# An antibody Fv against a TonB C-terminal domain

The starting design is an antibody Fv modelled against a TonB C-terminal domain-containing protein from an unclassified Candidatus Rokubacteria bacterium.

Target: MAGTRHTALAAPTPAPAESGAAYGGYLAEVRRRIQEALRYPQAARRRGLSGTVQIEILIEPDGAIGGVTLATSSSHRLLDEAALDTVRRLAPTPFPADLIRRPLRVKLPVVFELR

Starting Fv: VH: EVQLQESGPSLVKPSQTLSLTCSVTGDSITSQYWSWIRKFPGNKLEYMGYINLGGNTYYHPSLKSRISITRDTSKNQHYLQLSSVTTEDTATYYCANRRGEYWGEGTLVTVSA VL: DIVLTQSPATLSVTPGDSVSLSCRASQSIDGALHWYQQKSHESPRLLIKYATERLSGIPSRFSGSGSGTDFTLSINSVETEDFGMYFCQQKYDSISTFGGGTKLEIK

Backbone model:
């Protein structure tokens, strides 16, 4: 009664350096949408916590976030969890029509600044 | 190891709501996107929809008025509801992760008076 | 909807033969195509993702090629365990679609 099991650890196609230039505008838009959707946790704001969370995301060809992991902690669990939760809820970011749709694995900063 | 298992009634009457459960072990349901797919008699596959990491849902346009995909993170389960069924909804229903790496065994649901 | 047309509908072969299965998309889907195998009484099994990337544990006799609208799954030296249905799936759109399938059967 077990479901079909595959070895899912095969490496997805990484985002190579030469493709980074072609996708820079798209990735800037993804980061912008993450920052716009970001909610500063009330408990973190009251404690004056700030910092940058580095996340690693997999973007699928339809623009959906296929996965997100913490790459570098902000040193504050509240900020890290807020960043991850924001990305998990993100709607797909469409690729521009003239850009080849392919899976992208990238690291992006999520910035928490007071003011 | 990730395992998926569909459960629910195998017979549903026309006009009723089909309700299925996908139970997931070996991973948290908040770590992946989860899909429902059905296979009609004659080997035609239809992608019904999915629920993303944060609980937002996306549905096939032909099903949008009748379908609901939900989840219960405390039980590590996600659910399919399909309302107002007809005999044309007779199919084997699968749950799977959206990337297609893990599938349940499938459950045949027959819609018959 | 993006329509995927698989051909032929049925391939009858003897073990040891090499075969090619076609999947054609109604519009360019770049490389966003997956191939699945489904044997009798089993769930679909992902073989190839993104047109060419074979999953770990899939025998090297399976390979995928193509981009844009024309895609091919190749099986070099078919084995008896390979008989069954083969489906392609596009991953270009948020709601994907599947091809109609190719049945690989013993001659």
């Amino acid at each position: 009664m077990a479901g079909t099991r595959h070895t899912a650890l095969a490496a997805p196609t990484p985002a190579p350096a030469e493709s980074g230039a072609a996708y820079g505008g798209y990735l800037a838009e993804v980061r912008r949408r993450i920052q716009e959707a970001l909610r500063y946790p009330q408990a973190a704001r009251r404690r004056g916590l700030s910092g940058t969370v580095q996340i690693e995301i997999l973007i699928e060809p339809d623009g959906a976030i296929g996965g997100v992991t913490l790459a570098t902690s902000s040193s504050h669990r509240l900020l890290d969890e807020a960043a991850l939760d924001t990305v998990r809820r993100l709607a797909p970011t469409p690729f521009p029509a003239d850009l080849i749709r392919r899976p992208l694995r990238v690291k992006l900063p999520v910035v928490f600044e007071l003011r | 190891e990730v395992q998926l298992q569909e459960s629910g009634p195998s017979l549903v009457k026309p006009s009723q709501t089909l309700s299925l459960t996908c139970s997931v072990t070996g991973d948290s349901i908040t770590s992946q996107y989860w899909s429902w797919i059905r296979k009609f008699p004659g080997n035609k596959l239809e992608y019904m929809g999915y629920i993303n990491l944060g609980g937002n849902t996306y549905y096939h346009p032909s099903l949008k008025s009748r379908i609901s995909i939900t989840r219960d993170t405390s039980k590590n389960q996600h659910y399919l509801q399909l309302s107002s069924v007809t005999t044309e909804d007779t199919a084997t229903y699968y749950c799977a992760n959206r990337r297609g790496e893990y599938w349940g065994e499938g459950t045949l649901v027959t819609v018959s008076a | 909807d993006i329509v995927l047309t698989q051909s032929p509908a049925t391939l009858s072969v003897t073990p040891g033969d090499s075969v090619s299965l076609s999947c054609r998309a109604s519009q360019s889907i770049d490389g966003a195509l997956h191939w699945y195998q489904q044997k009798s009484h089993e769930s679909p099994r992902l073989l190839i993702k993104y047109a060419t990337e074979r999953l770990s544990g899939i025998p090297s006799r399976f390979s995928g090629s193509g981009s844009g609208t024309d895609f091919t799954l190749s099986i070099n030296s078919v084995e008896t365990e390979d008989f069954g249905m083969y489906f392609c799936q596009q991953k270009y759109d948020s709601i994907s679609t599947f091809g109609g399938g190719t049945k690989l059967e013993i001659k």

Residues are numbered sequentially along each chain, not by an antibody scheme. All structures and changes in binding described here are computed, and none is measured.

The heavy chain lies against a target strand and a helix end. Heavy Tyr33 and Arg99 hydrogen-bond to the backbone of target Ile65 and Gly66, respectively, while heavy Gly54 and Asn56 do the same at target Arg88 and Arg89. Heavy Arg98 forms salt bridges with target Glu60 and Asp62. The light chain covers two target loops, around Pro61 and Arg101. Each mutant is made from the current lead and compared with it.

## The strand, the helix and Pro61

The first mutant combines heavy L53M with light K91Y. Heavy Leu53 rests against target Arg88, and light Lys91 grazes target Glu60, Pro61 and Asp62. Predicted affinity rises, making this the current lead. In a shifted pose, heavy Met53 reaches target Ile65 and Gly67 as well as Arg88, and light Tyr91 lies against target Pro61. Flexible methionine may fit the strand better than branched leucine, though either mutation could explain the gain.

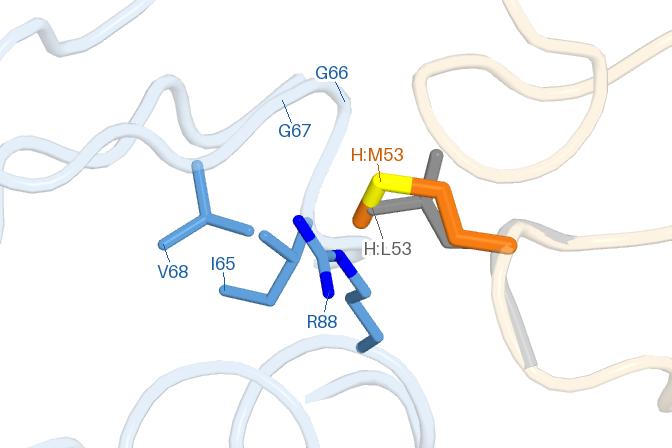
Heavy L53M beside target Ile65, Gly67 and Arg88, with the old side chain gray, the new one orange and the target blue. Throughout, dashed lines are the polar contacts of just the one model drawn; the text counts only contacts that most of the models share.

Next, heavy Y58L replaces a ring touching target Pro92, and light Y91K reverts the tyrosine against target Pro61. The pair is expected to enhance affinity, and both are carried forward. Heavy Leu58 finds no lasting partner, and light Lys91 makes only glancing contact. However, heavy Tyr33 and Met53 now meet target Gly66, and heavy Arg98 recovers a salt bridge to target Glu60 lost in the previous mutant. The benefit may lie in how the heavy chain settles.

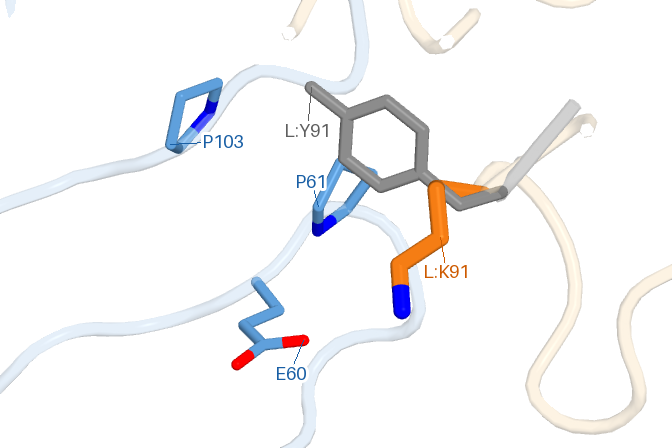
Light Y91K near target Glu60, Pro61 and Pro103.

Light Y50K and S94N alter the tyrosine covering target Pro61 and Pro103 and the serine hydrogen-bonded to target Asp62. Predicted affinity falls sharply. Light Lys50 only brushes target Pro103, light Asn94 meets target Pro92 instead of Asp62, and the salt bridge to target Glu60 disappears again. Aromatic rings stack well against proline, so lysine is probably a poor substitute, although the lost hydrogen bond may also matter.

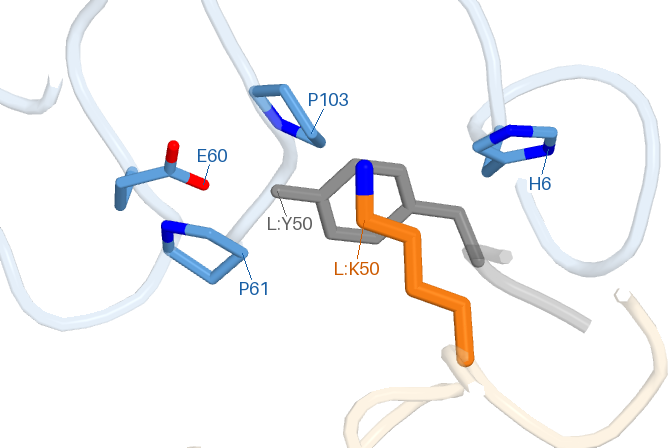
Light Y50K with target Glu60, Pro61 and Pro103.

Heavy Y33P comes with light Y92K. Heavy Tyr33 spans target Ala64 to Gly66 and bonds to the Ile65 backbone, while light Tyr92 lies along target Arg101 and makes a backbone hydrogen bond with it. Predicted affinity rises, and this mutant becomes the current lead. Heavy Pro33 touches only target Gly66, and light Lys92 stays against target Arg101 despite their like charges. Neither contact explains the gain. Heavy Met53 regains target Ile65 and heavy Arg99 reaches target Leu58, so removing a bulky ring may let neighbors fit more closely.

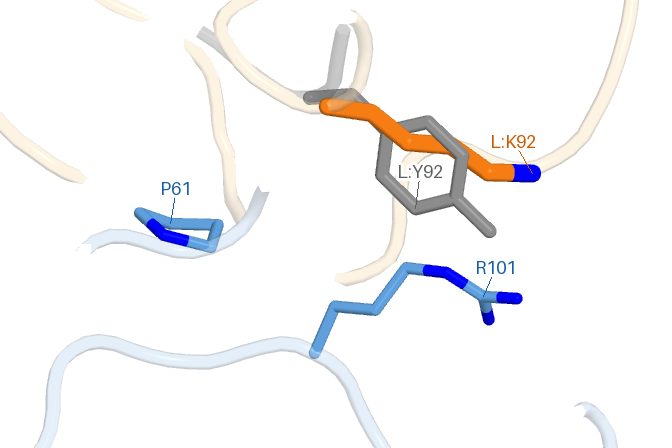
Light Y92K next to target Pro61 and Arg101.

## Around Gly66, Asp62 and the helix end

Heavy P33K and light S94D put charges in place of the proline at target Gly66 and the serine bonded to target Asp62. They are expected to reduce affinity greatly. The complex cannot be modelled reliably, leaving the new contacts unknown. Light Asp94 could repel target Asp62, and lysine may be awkward against the strand.

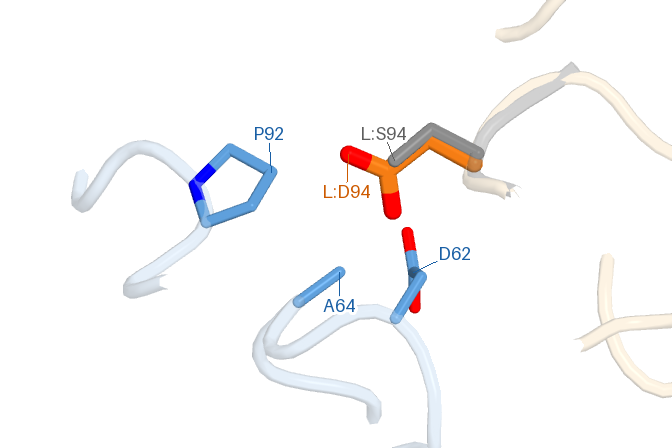
Light S94D, laid onto the earlier pose, with target Asp62, Ala64 and Pro92.

Heavy Y50D and N52I change residues with only faint contacts: heavy Tyr50 with target Ala64 and Pro92, and heavy Asn52 with target Arg88 to Leu90. Predicted affinity drops steeply. Heavy Asp50 has no steady partner, and heavy Ile52 skims target Arg88 and Leu90. Such small contact changes do not account for the loss; the original residues may support the antibody loop's shape.

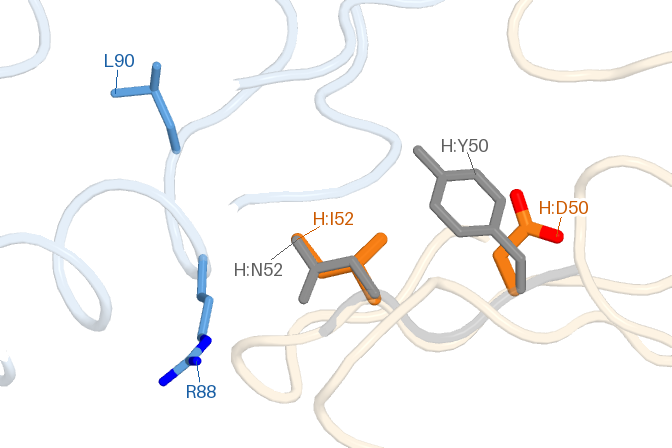
Heavy N52I and Y50D with target Arg88 and Leu90.

In the next mutant, heavy G54Q replaces the glycine whose backbone bonds to that of target Arg88, and light Y50I replaces the ring over target Pro61 and Pro103. A large fall in affinity is predicted, and no dependable pose emerges. Glycine permits backbone angles that glutamine disfavors, and isoleucine lacks a flat face for the prolines. Either could be responsible.

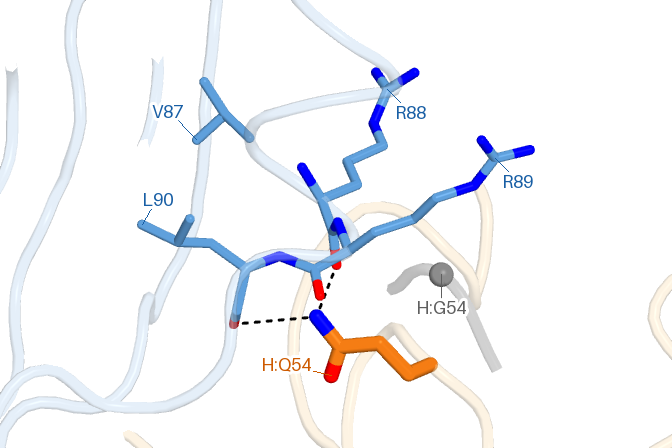
Heavy G54Q beside target Val87 to Leu90.

## The strand edge and the Arg101 loop

Heavy R99I is paired with light D30R. Heavy Arg99 touches target Leu58 and bonds to the Gly66 backbone; light Asp30 contacts target Ile100 and holds Arg101 by a salt bridge and a backbone hydrogen bond. Predicted affinity falls a long way. Heavy Ile99 merely grazes target Leu58 and Glu60. Light Arg30 bonds to the backbone of target Asp98 and Arg101 but gives up the salt bridge, and light Ala32 leaves target Pro61. The new bonds apparently cannot make up for these losses.

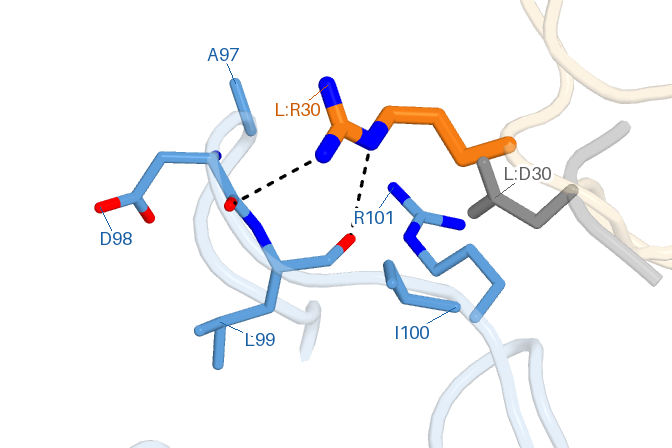
Light D30R along target Ala97 to Arg101.

Heavy P33Y restores the original tyrosine where proline meets target Gly66, while heavy R99Q replaces the arginine at target Leu58 and Gly66. This combination is expected to reduce affinity markedly. The pose shifts, heavy Tyr33 recovers its bond to target Ile65, and heavy Gln99 bonds to target Glu60 instead of Gly66. Glutamine may be too short to do arginine's job, though the returning ring could contribute.

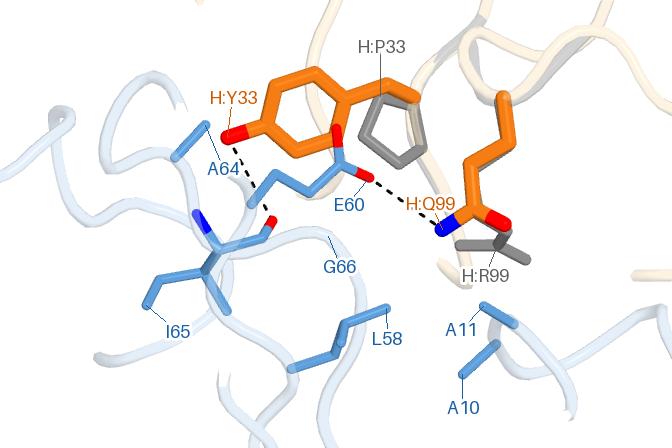
Heavy R99Q and P33Y with target Leu58, Glu60 and Ala64 to Gly66.

Heavy R98D and light K92D reverse two charges, the arginine paired with target Glu60 and Asp62 and the lysine beside target Arg101. Predicted affinity plunges, and the model gives no trustworthy placement. Although light Asp92 looks complementary to target Arg101, heavy Asp98 would face an acidic patch, and that repulsion is the likelier cause.

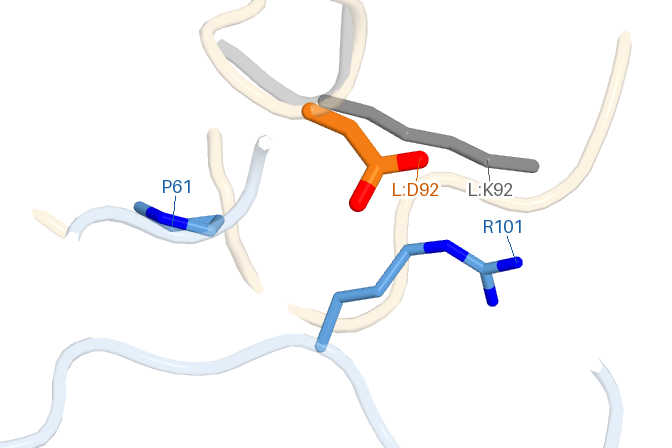
Light K92D, laid onto the earlier pose, near target Pro61 and Arg101.

## The acidic loop and its flanks

Light D93H and S94K both act near target Asp62, which light Asp93 brushes and light Ser94 hydrogen-bonds. Predicted affinity falls. Both new residues make only marginal contact there, although light Lys92 gains a backbone hydrogen bond with target Arg101. Lysine offers the opposite charge to aspartate but forms no salt bridge, suggesting that serine's short reach suits this spot.

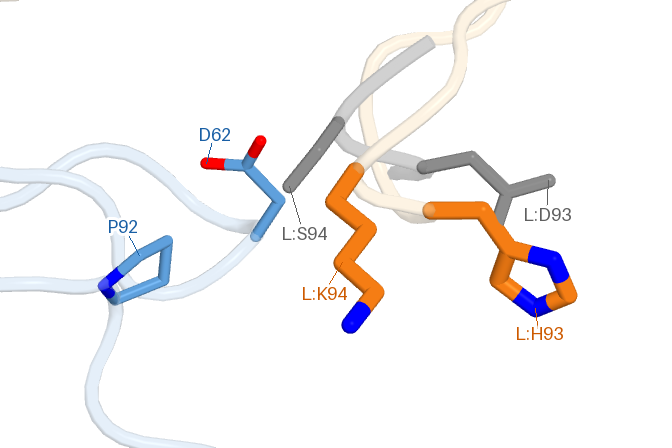
Light S94K and D93H near target Asp62 and Pro92.

Heavy R98N removes the charge paired with target Glu60 and Asp62, while light D93R replaces the aspartate skimming target Asp62. The mutant is expected to reduce affinity. Heavy Asn98 loses steady contact and light Arg93 remains peripheral, though heavy Arg99 now touches target Glu60. A positive charge nearby does not seem to replace well-placed salt bridges.

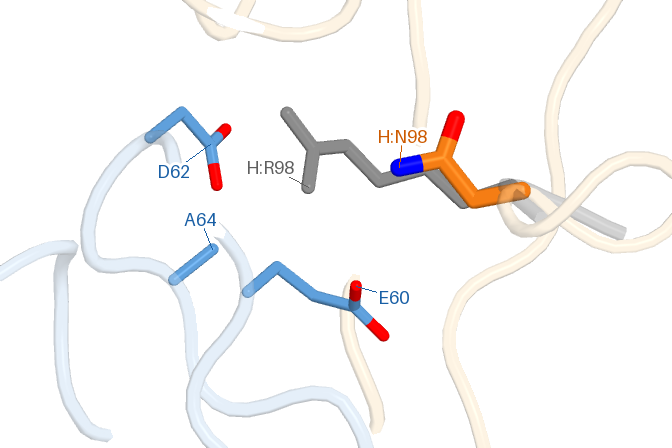
Heavy R98N with target Glu60, Asp62 and Ala64.

Heavy N56I and R99L put hydrophobic side chains where asparagine and arginine bond to the backbone of target Arg89 and Gly66, respectively. Predicted affinity declines. Heavy Ile56 rests on target Arg89 and heavy Leu99 on target Leu58 and Glu60, but both hydrogen bonds are gone. Nonpolar contact probably does not repay leaving those backbone groups unpaired.

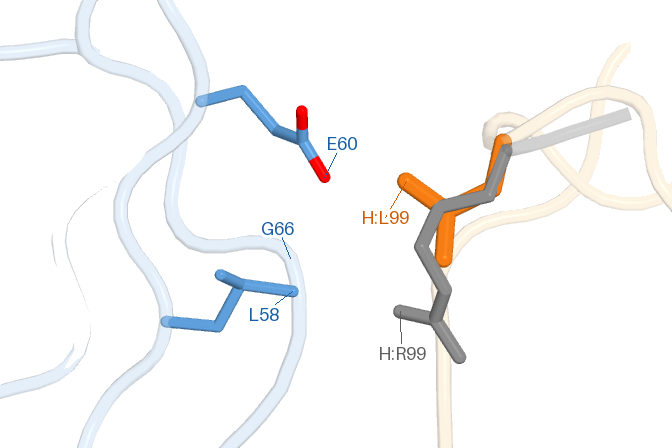
Heavy R99L beside target Leu58, Glu60 and Gly66.

Heavy N52D and N56L change the asparagine grazing target Arg88 to Leu90 and the one bonded to target Arg89. Predicted affinity falls substantially. The Fv adopts a different pose, with heavy Asp52 against target Gly66 and Gly67 and heavy Leu56 against target Arg88. The asparagines may help keep this loop aligned with the helix end.

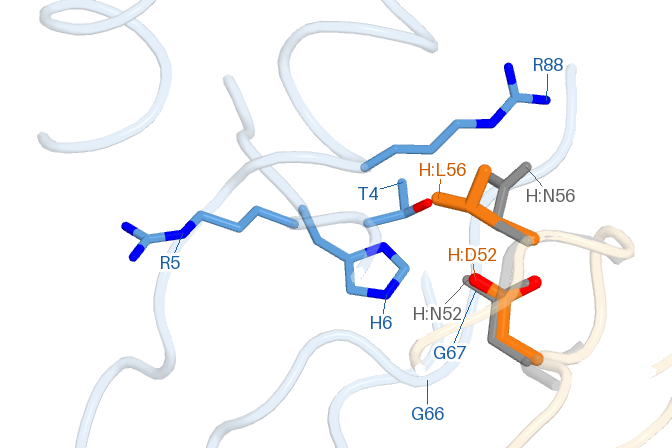
Heavy N52D and N56L with target Gly66, Gly67 and Arg88.

Light Y50W and D93W introduce tryptophans for the tyrosine over target Pro61 and Pro103 and the aspartate at the edge of target Asp62. These are expected to reduce affinity severely. Light Trp50 still covers both prolines, light Trp93 reaches target Arg101, and light Lys92 gains a backbone hydrogen bond there. The contacts offer no clear explanation, though the larger rings may fit poorly.

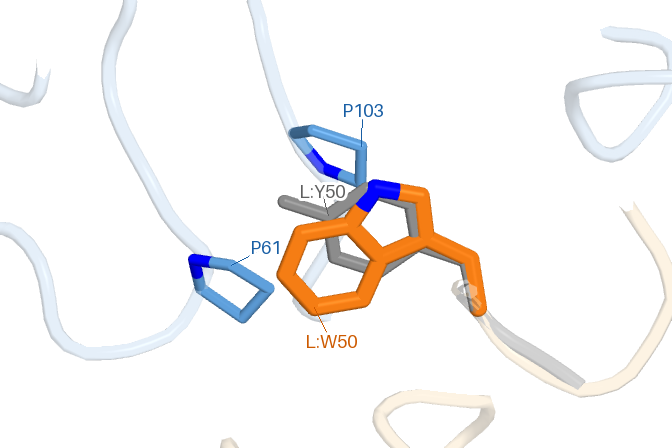
Light Y50W against target Pro61 and Pro103.

## The whole interface

The best design overall is the fourth mutant, carrying heavy Y33P, L53M and Y58L with light Y92K. Its interface is modelled with confidence, and its predicted affinity is far above that of the starting Fv.

Final Fv: VH: EVQLQESGPSLVKPSQTLSLTCSVTGDSITSQPWSWIRKFPGNKLEYMGYINMGGNTLYHPSLKSRISITRDTSKNQHYLQLSSVTTEDTATYYCANRRGEYWGEGTLVTVSA VL: DIVLTQSPATLSVTPGDSVSLSCRASQSIDGALHWYQQKSHESPRLLIKYATERLSGIPSRFSGSGSGTDFTLSINSVETEDFGMYFCQQKKDSISTFGGGTKLEIK

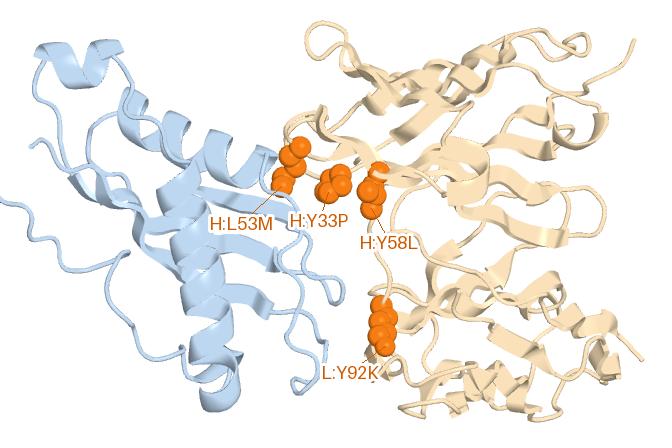
The final complex, with the target pale blue, the Fv pale orange and side chains that differ from the start as orange spheres.

Because mutations come in pairs, preferences at single positions remain inferences. Along the target strand, the predictions favor flexible, nonpolar heavy Met53, spanning target Ile65 to Val68 and Arg88, with compact heavy Pro33 at target Gly66. They also favor partners for exposed backbone: heavy Arg99 for target Gly66, heavy Gly54 for target Arg88 and heavy Asn56 for target Arg89.

In the loops, the favored arrangement is positively charged heavy Arg98 at target Glu60 and Asp62, small, polar light Ser94 at target Asp62, and acidic light Asp30 at target Arg101, where light Lys92 is tolerated. Target Pro61 and Pro103 are best covered by light Tyr50, with light Ala32 alongside.

The predictions argue against placing acids opposite the acidic loop, trading hydrogen bonds to the target backbone for hydrophobic bulk, and assuming that lightly contacting residues such as heavy Tyr50, heavy Asn52 and light Asp93 are free to change.